The target is FmdE, a protein of the molybdenum formylmethanofuran dehydrogenase operon, from the Terrabacteria group.

Target sequence: MRTFEEDLQAAVAYHGHLCSGMILGVRMARLGLRELGIDEPRNYRDLIVYVEMDRCATDAVGVVTGCTPGRRRLKIIDYGKMAATFVDLASGRAVRVAARGAHFPPEGADLQAFWQELPDTEIFKCQPVQLDIPAEDLPGKPLHTVTCTRCGERVHDRRELVVDGEVLCRACARGAYYNVR

Starting nanobody, numbered sequentially along the chain: DVQLVESGGGLVHPGGSLRLSCAASGRTFSKLAMGWFRQAPGKDREFVAAIARKADITYYADSVQGRFTISRDNDKNSVYLQMNSLKPEDTAVYYCAASRVSVNLDKEDRYDYWGRGTQVTVSS

The predicted pose of the binder on its target:
Amino acid sequence: MRTFEEDLQAAVAYHGHLCSGMILGVRMARLGLRELGIDEPRNYRDLIVYVEMDRCATDAVGVVTGCTPGRRRLKIIDYGKMAATFVDLASGRAVRVAARGAHFPPEGADLQAFWQELPDTEIFKCQPVQLDIPAEDLPGKPLHTVTCTRCGERVHDRRELVVDGEVLCRACARGAYYNVR
Amino acid sequence: DVQLVESGGGLVHPGGSLRLSCAASGRTFSKLAMGWFRQAPGKDREFVAAIARKADITYYADSVQGRFTISRDNDKNSVYLQMNSLKPEDTAVYYCAASRVSVNLDKEDRYDYWGRGTQVTVSS
């Protein structure tokens, strides 16, 4: 495993700046990896991670673990929480690491100095967890693909809905995030 | 491309013991999580026991906890189910199954490869 400083430097280089979210994201990921006994995460294809926000910490977790969304190993379940769940597909163990929210650096503080004085147990809780992972969400499997009967667009990985026997994409079934002009 | 063959079934009196074996061929056995399921006549197939791919972590249905022990021998490409203190309600066809991941091993749909089954009958 790289040192904290090496991980933080890599995360900041990827993300573009230092913030508490980057520091906490690096520490959260390192704690989850230690709990699972994963020493070389970037070379460990049996690791998947669920991150509960789409903020700075998400980038930090991705850099530390080597998990990316496109390789289907980093998943965002956006509860807006500073939390992530680390899953070892080889052992079946999973641990959720979540920030307690008990500490806030003063405005203008040296962020590294502030967080460095707090042990992981003051910042995070660790929860052994079990979760149901649908087969279509696992990495490395061929994708299930269907065609939406309404718009004709293809839908991968069982993201379609079946409504009264009709196969629809989520946009056609529930409304899109956009309006066609 | 994994073939699974169960053996060791048979007739046994209540309180007796049996050891089931499942031999795997084809792909690398050490990359597989292994499970046992059973199906009694007229009932759905149910989870019995599983062993993870790594760290030999084991899982058991509540109904067999403390009586059954799953183990694996990667050198022999085999998984075993030691069944002790057998009861008439343990009567079923027992199936060996394999998964490439070790999560949700109590779920039937997790398993990609299945054996043909071996009959276990517990009767006076």

All structures and binding effects described here are computed predictions, not experimental measurements.

## Variant 1: position 104

Problem: The template, meaning the best design so far, is at first the starting nanobody. With N to D at position 104 in CDR3, is the variant predicted to bind more tightly than the template?

Solution: No, much less tightly. The binder's N104 hydrogen bonds to the backbone of target loop residues L131 and I133, whereas the D104 variant has no reliable modelled pose. Aspartate is similar in size but cannot donate hydrogen bonds from its side chain, and its charge may be unwelcome near backbone carbonyls and the target's D132. N104 stays.

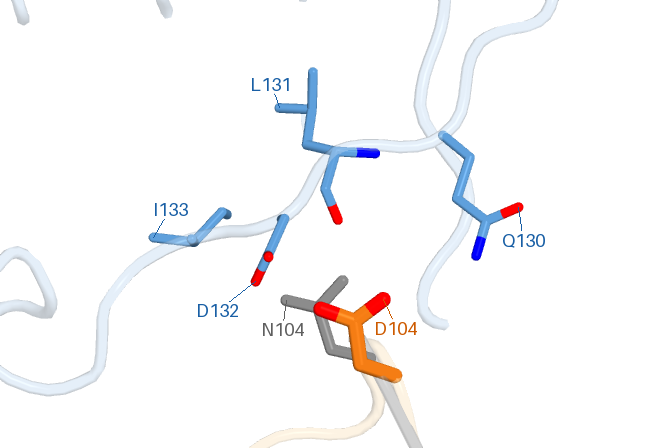
N to D at position 104 beside target residues Q130, L131, D132 and I133, with the old side chain gray, the new one orange and the target's residues blue. Only one of the repeated predictions is pictured each time, with dashes for its possible hydrogen bonds; the description keeps to bonds found in a majority of the models.

## Variant 2: position 100

Problem: Does R to W at position 100 in CDR3 give better predicted affinity than the template has?

Solution: No, about equal affinity. Neither arginine nor tryptophan makes lasting contact with the target here, so the large ring apparently finds nothing to rest against. The template is unchanged.

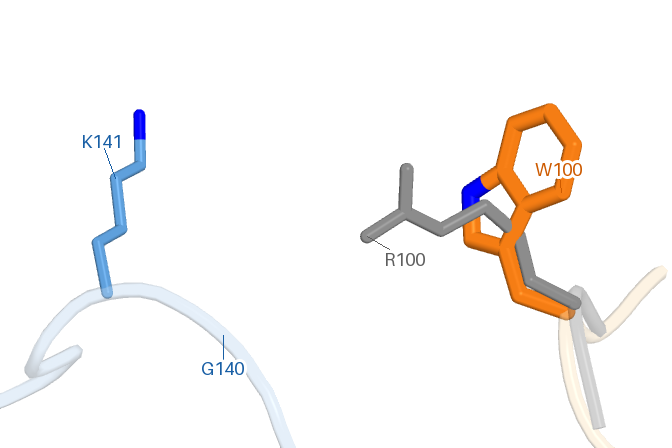
R to W at position 100, with target residues G140 and K141.

## Variant 3: position 110

Problem: With R to N at position 110 in CDR3, is the nanobody predicted to be a weaker or stronger partner?

Solution: Much weaker, it appears. The binder's R110 hydrogen bonds to the backbone of target I133, and with asparagine the complex cannot be modelled with confidence. Asparagine can also donate hydrogen bonds, so arginine's reach or positive charge may be what matters. R110 is retained.

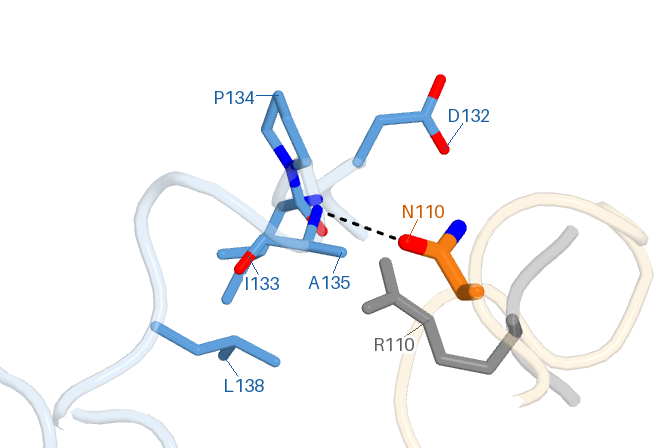
R to N at position 110, with target residues D132, I133, P134, A135 and L138.

## Variant 4: position 101

Problem: Is the variant with V to P at position 101 in CDR3 expected to bind more tightly than the template?

Solution: No, far less tightly. The binder's V101 nestles against target L89 and L138, a good hydrophobic match for a branched side chain. With proline, no dependable binding arrangement emerges. Its ring restricts the backbone and removes an amide hydrogen, which could disturb both this packing and the neighbouring CDR3 contacts. Valine stays.

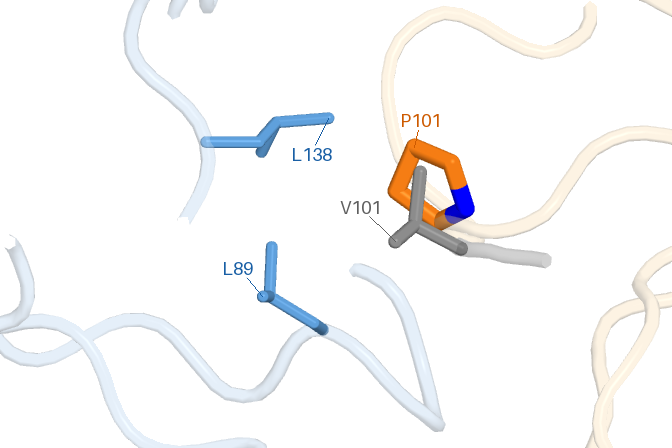
V to P at position 101, with target residues L89 and L138.

## Variant 5: position 100

Problem: Does R to F at position 100 improve on the template's computed affinity?

Solution: No, it is about equal. Like the arginine it replaces, phenylalanine forms no persistent target contact. A hydrophobic ring generally helps when it can be buried, and this one seems to have no such opportunity. The substitution is not kept.

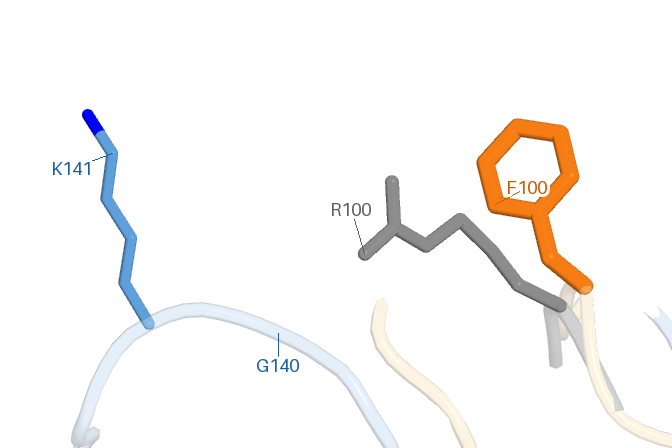
R to F at position 100, with target residues G140 and K141.

## Variant 6: position 100

Problem: Does R to K at position 100 make a weaker or stronger partner in the predictions?

Solution: Apparently neither. Lysine preserves the positive charge in a slimmer side chain, and neither residue engages the target consistently. The template keeps R100.

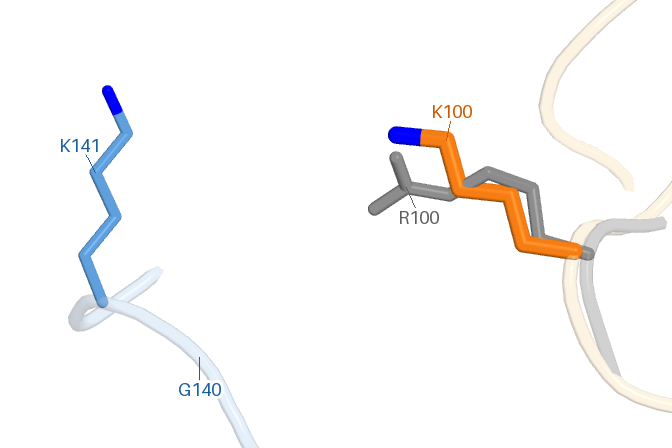
R to K at position 100, with target residues G140 and K141.

## Variant 7: position 100

Problem: With R to D at position 100, is the variant predicted to bind more tightly than the template?

Solution: No, about as tightly. Aspartate reverses the charge yet, like arginine, establishes no regular contact, even with the target's K141 in the vicinity. Since aromatic, basic and acidic residues all fare alike, this side chain probably lies outside the working interface. R100 remains.

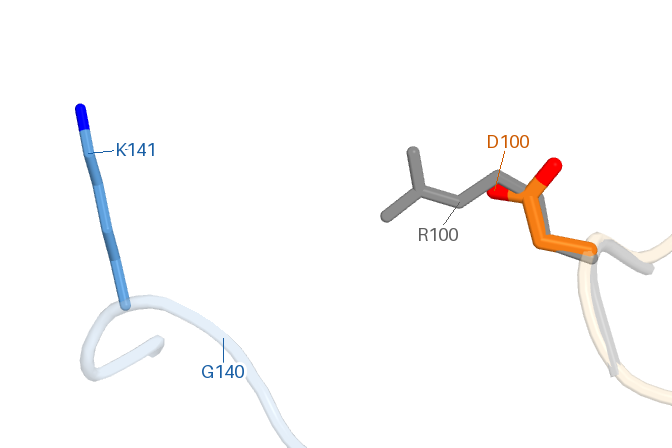
R to D at position 100, with target residues G140 and K141.

## Variant 8: position 53

Problem: Does R to Y at position 53 in CDR2 give better predicted affinity than the template has?

Solution: Yes, better affinity. The binder's R53 forms a salt bridge with target D46, lies against target A90 and shares a backbone-to-backbone hydrogen bond with it. Tyrosine preserves the A90 contacts and meets D46 with a hydrogen bond instead. The binder's neighbouring K54 also gains packing against target Y44.

A salt bridge is therefore not required here. The stiffer tyrosine may help settle CDR2 against the target while still offering D46 a hydrogen bond donor. This variant becomes the template.

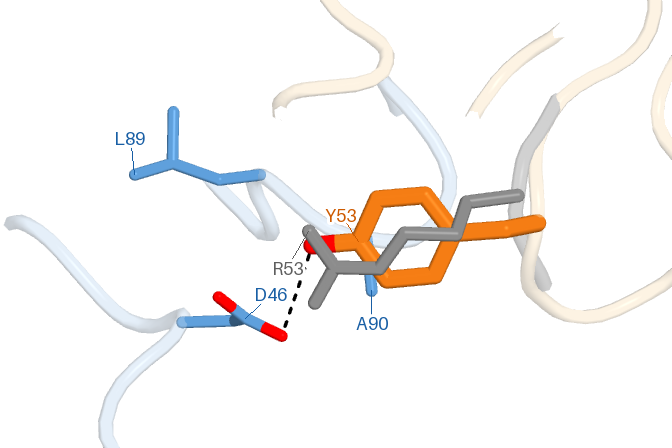
R to Y at position 53, with target residues D46, L89 and A90.

## Variant 9: position 54

Problem: With K to F at position 54 in CDR2, is the nanobody expected to be a weaker or stronger partner?

Solution: Much weaker, it appears. In the template, K54 forms a salt bridge with target D88 and hydrogen bonds to target Y44. It also rests against the target's Y44, A90 and S91, and its backbone bonds to that of A90. The phenylalanine variant cannot be placed on the target with confidence. Its ring offers neither charge nor a hydrogen bond donor, and may be too bulky for a site that suits a flexible chain with a charged tip. K54 stays.

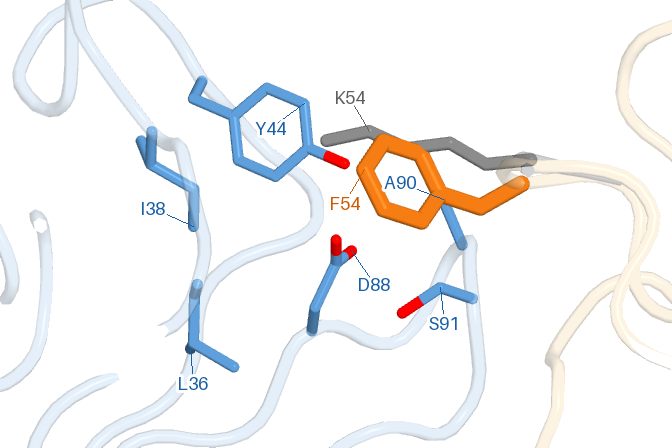
K to F at position 54, with the variant laid onto the earlier design's pose beside target residues L36, I38, Y44, D88, A90 and S91.

## Variant 10: position 110

Problem: Is the variant with R to H at position 110 modelled as binding more tightly than the template?

Solution: No, much less tightly. Histidine keeps the hydrogen bond to the backbone of target I133 and even adds packing against that residue. Over in CDR2, however, Y53 loses its backbone bond with target A90, and K54 no longer leans on target Y44.

One possible reading is that a shorter residue reaches I133 only by shifting the whole binder. Together with the asparagine result, this suggests that arginine's length, and perhaps its charge, matters beyond the hydrogen bond itself. R110 is kept.

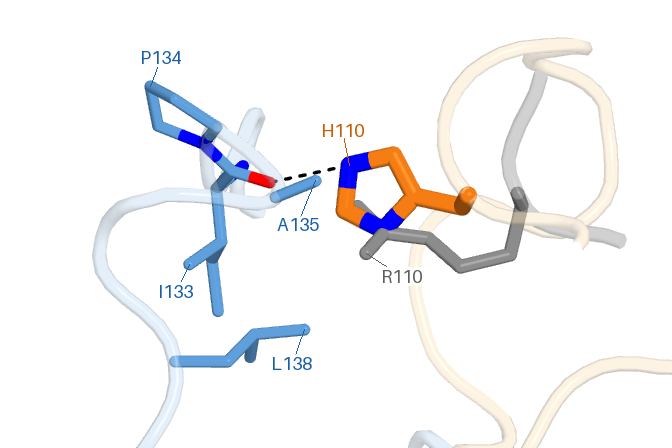
R to H at position 110, with target residues I133, P134, A135 and L138.

## Variant 11: position 55

Problem: Does A to D at position 55 in CDR2 give better computed affinity than the template has?

Solution: Yes, better affinity. Alanine has no sustained target contact, while aspartate just grazes target S91 and R93. A negative charge near R93 may supply some attraction, although contacts this faint do not establish the cause. D55 joins Y53 in the template.

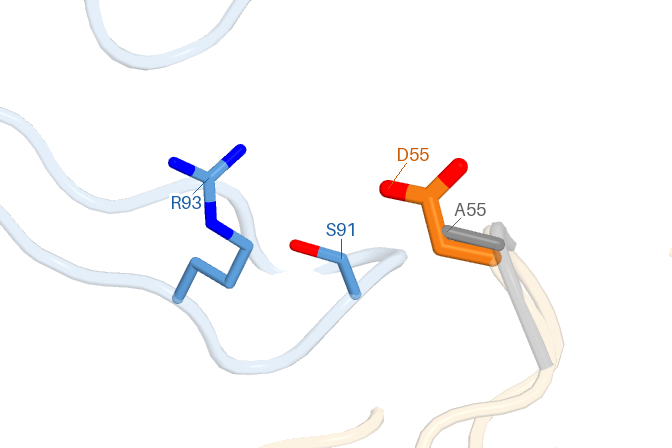
A to D at position 55, with target residues S91 and R93.

## Variant 12: position 54

Problem: Does K to Q at position 54 make a weaker or stronger predicted partner?

Solution: Weaker, it appears. Glutamine retains the hydrogen bond to target Y44, along with the backbone bond and packing at target A90. It loses the salt bridge with target D88 and the packing against target S91. Both glutamine and phenylalanine remove the positive charge and both fare worse, so the pairing with D88 probably matters. Glutamine's remaining polar contact may explain its milder setback. Lysine stays.

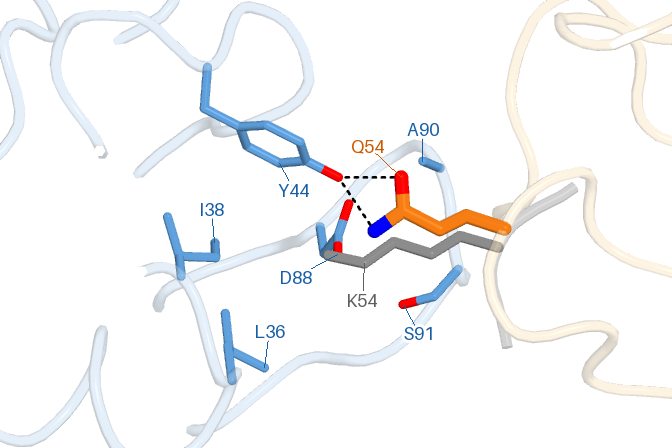
K to Q at position 54, with target residues L36, I38, Y44, D88, A90 and S91.

## Variant 13: position 105

Problem: With L to T at position 105 in CDR3, is the variant expected to bind more tightly than the template?

Solution: No, about as tightly. Although it follows the binder's N104, neither leucine nor the smaller, more polar threonine stays in touch with the target. The template keeps L105.

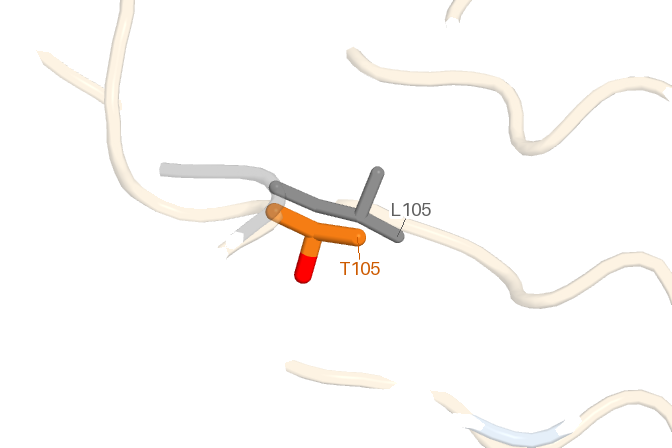
L to T at position 105, with no target residue close enough to be drawn.

## Variant 14: position 112

Problem: Does D to E at position 112 in CDR3 improve predicted affinity over the template?

Solution: No, it is about equal. Glutamate carries the same charge on a slightly longer chain, but neither residue finds a stable partner on the target. D112 is retained.

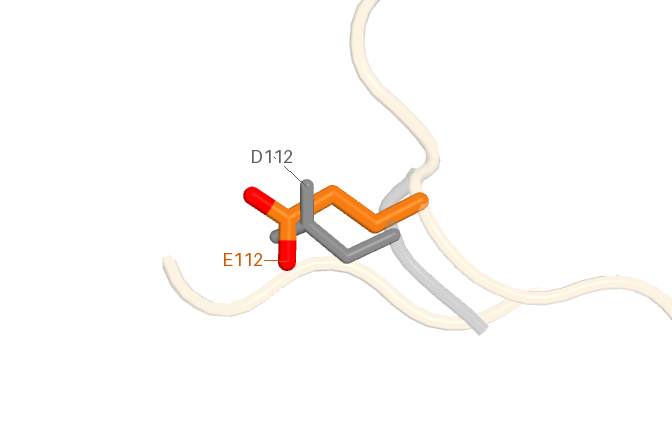
D to E at position 112, with no target residue close enough to be drawn.

## Variant 15: positions 59 and 109

Problem: With Y to Q at position 59 in CDR2 and D to S at position 109 in CDR3, is the nanobody predicted to be a weaker or stronger partner?

Solution: Stronger, it appears. The binder's Y59 only brushes target S91 and G92, and glutamine gives up even that. Position 109 has no lasting target contact before or after. The contacts do not explain the gain, and because the substitutions arrive together, neither can be credited alone. Both are carried forward.

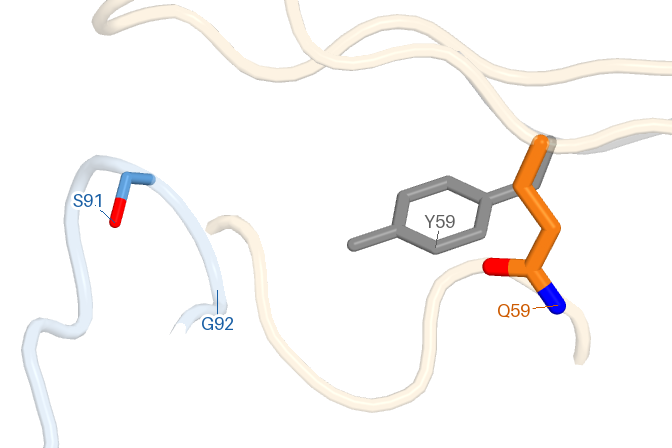
Y to Q at position 59, with target residues S91 and G92.

## The resulting design

Variant 15 is the best design overall, carrying Y53, D55, Q59 and S109. It is predicted to bind far better than the starting nanobody, and its interface is modelled with confidence.

Final sequence: DVQLVESGGGLVHPGGSLRLSCAASGRTFSKLAMGWFRQAPGKDREFVAAIAYKDDITQYADSVQGRFTISRDNDKNSVYLQMNSLKPEDTAVYYCAASRVSVNLDKESRYDYWGRGTQVTVSS

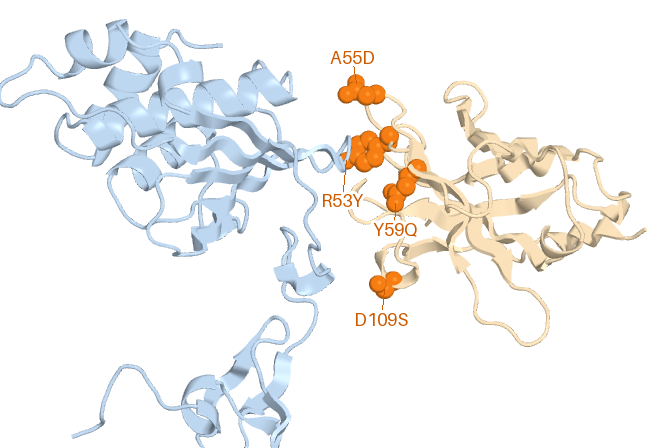
The whole final complex, with the target pale blue, the binder pale orange and the side chains that differ from the start as orange spheres.

## What the predictions favor

The interface centres on the target's L89 to R93 stretch, held between CDR2 and CDR3. In CDR2, the predictions favor tyrosine over arginine at 53, hydrogen bonding to target D46. They favor a long, positive lysine at 54 to meet target D88 and Y44, and aspartate at 55 near target R93. The binder's A52 and I57 add packing on target S91, with I57 also reaching target R93, though neither is varied here.

In CDR3, the predictions favor hydrophobic valine at 101 against target L89 and L138. They also favor a neutral amide at 104 and a long arginine at 110, both bonding to the backbone of the target's L131 to I133 loop. The binder's S102 and V103, also untested, sit against the target's L89 to G92 segment, where S102 hydrogen bonds to the backbone.

The substitutions to avoid are phenylalanine or glutamine at 54, proline at 101, aspartate at 104, and asparagine or histidine at 110. Those tried at 100, 105 and 112 make little predicted difference, while Q59 and S109 are supported only as a pair.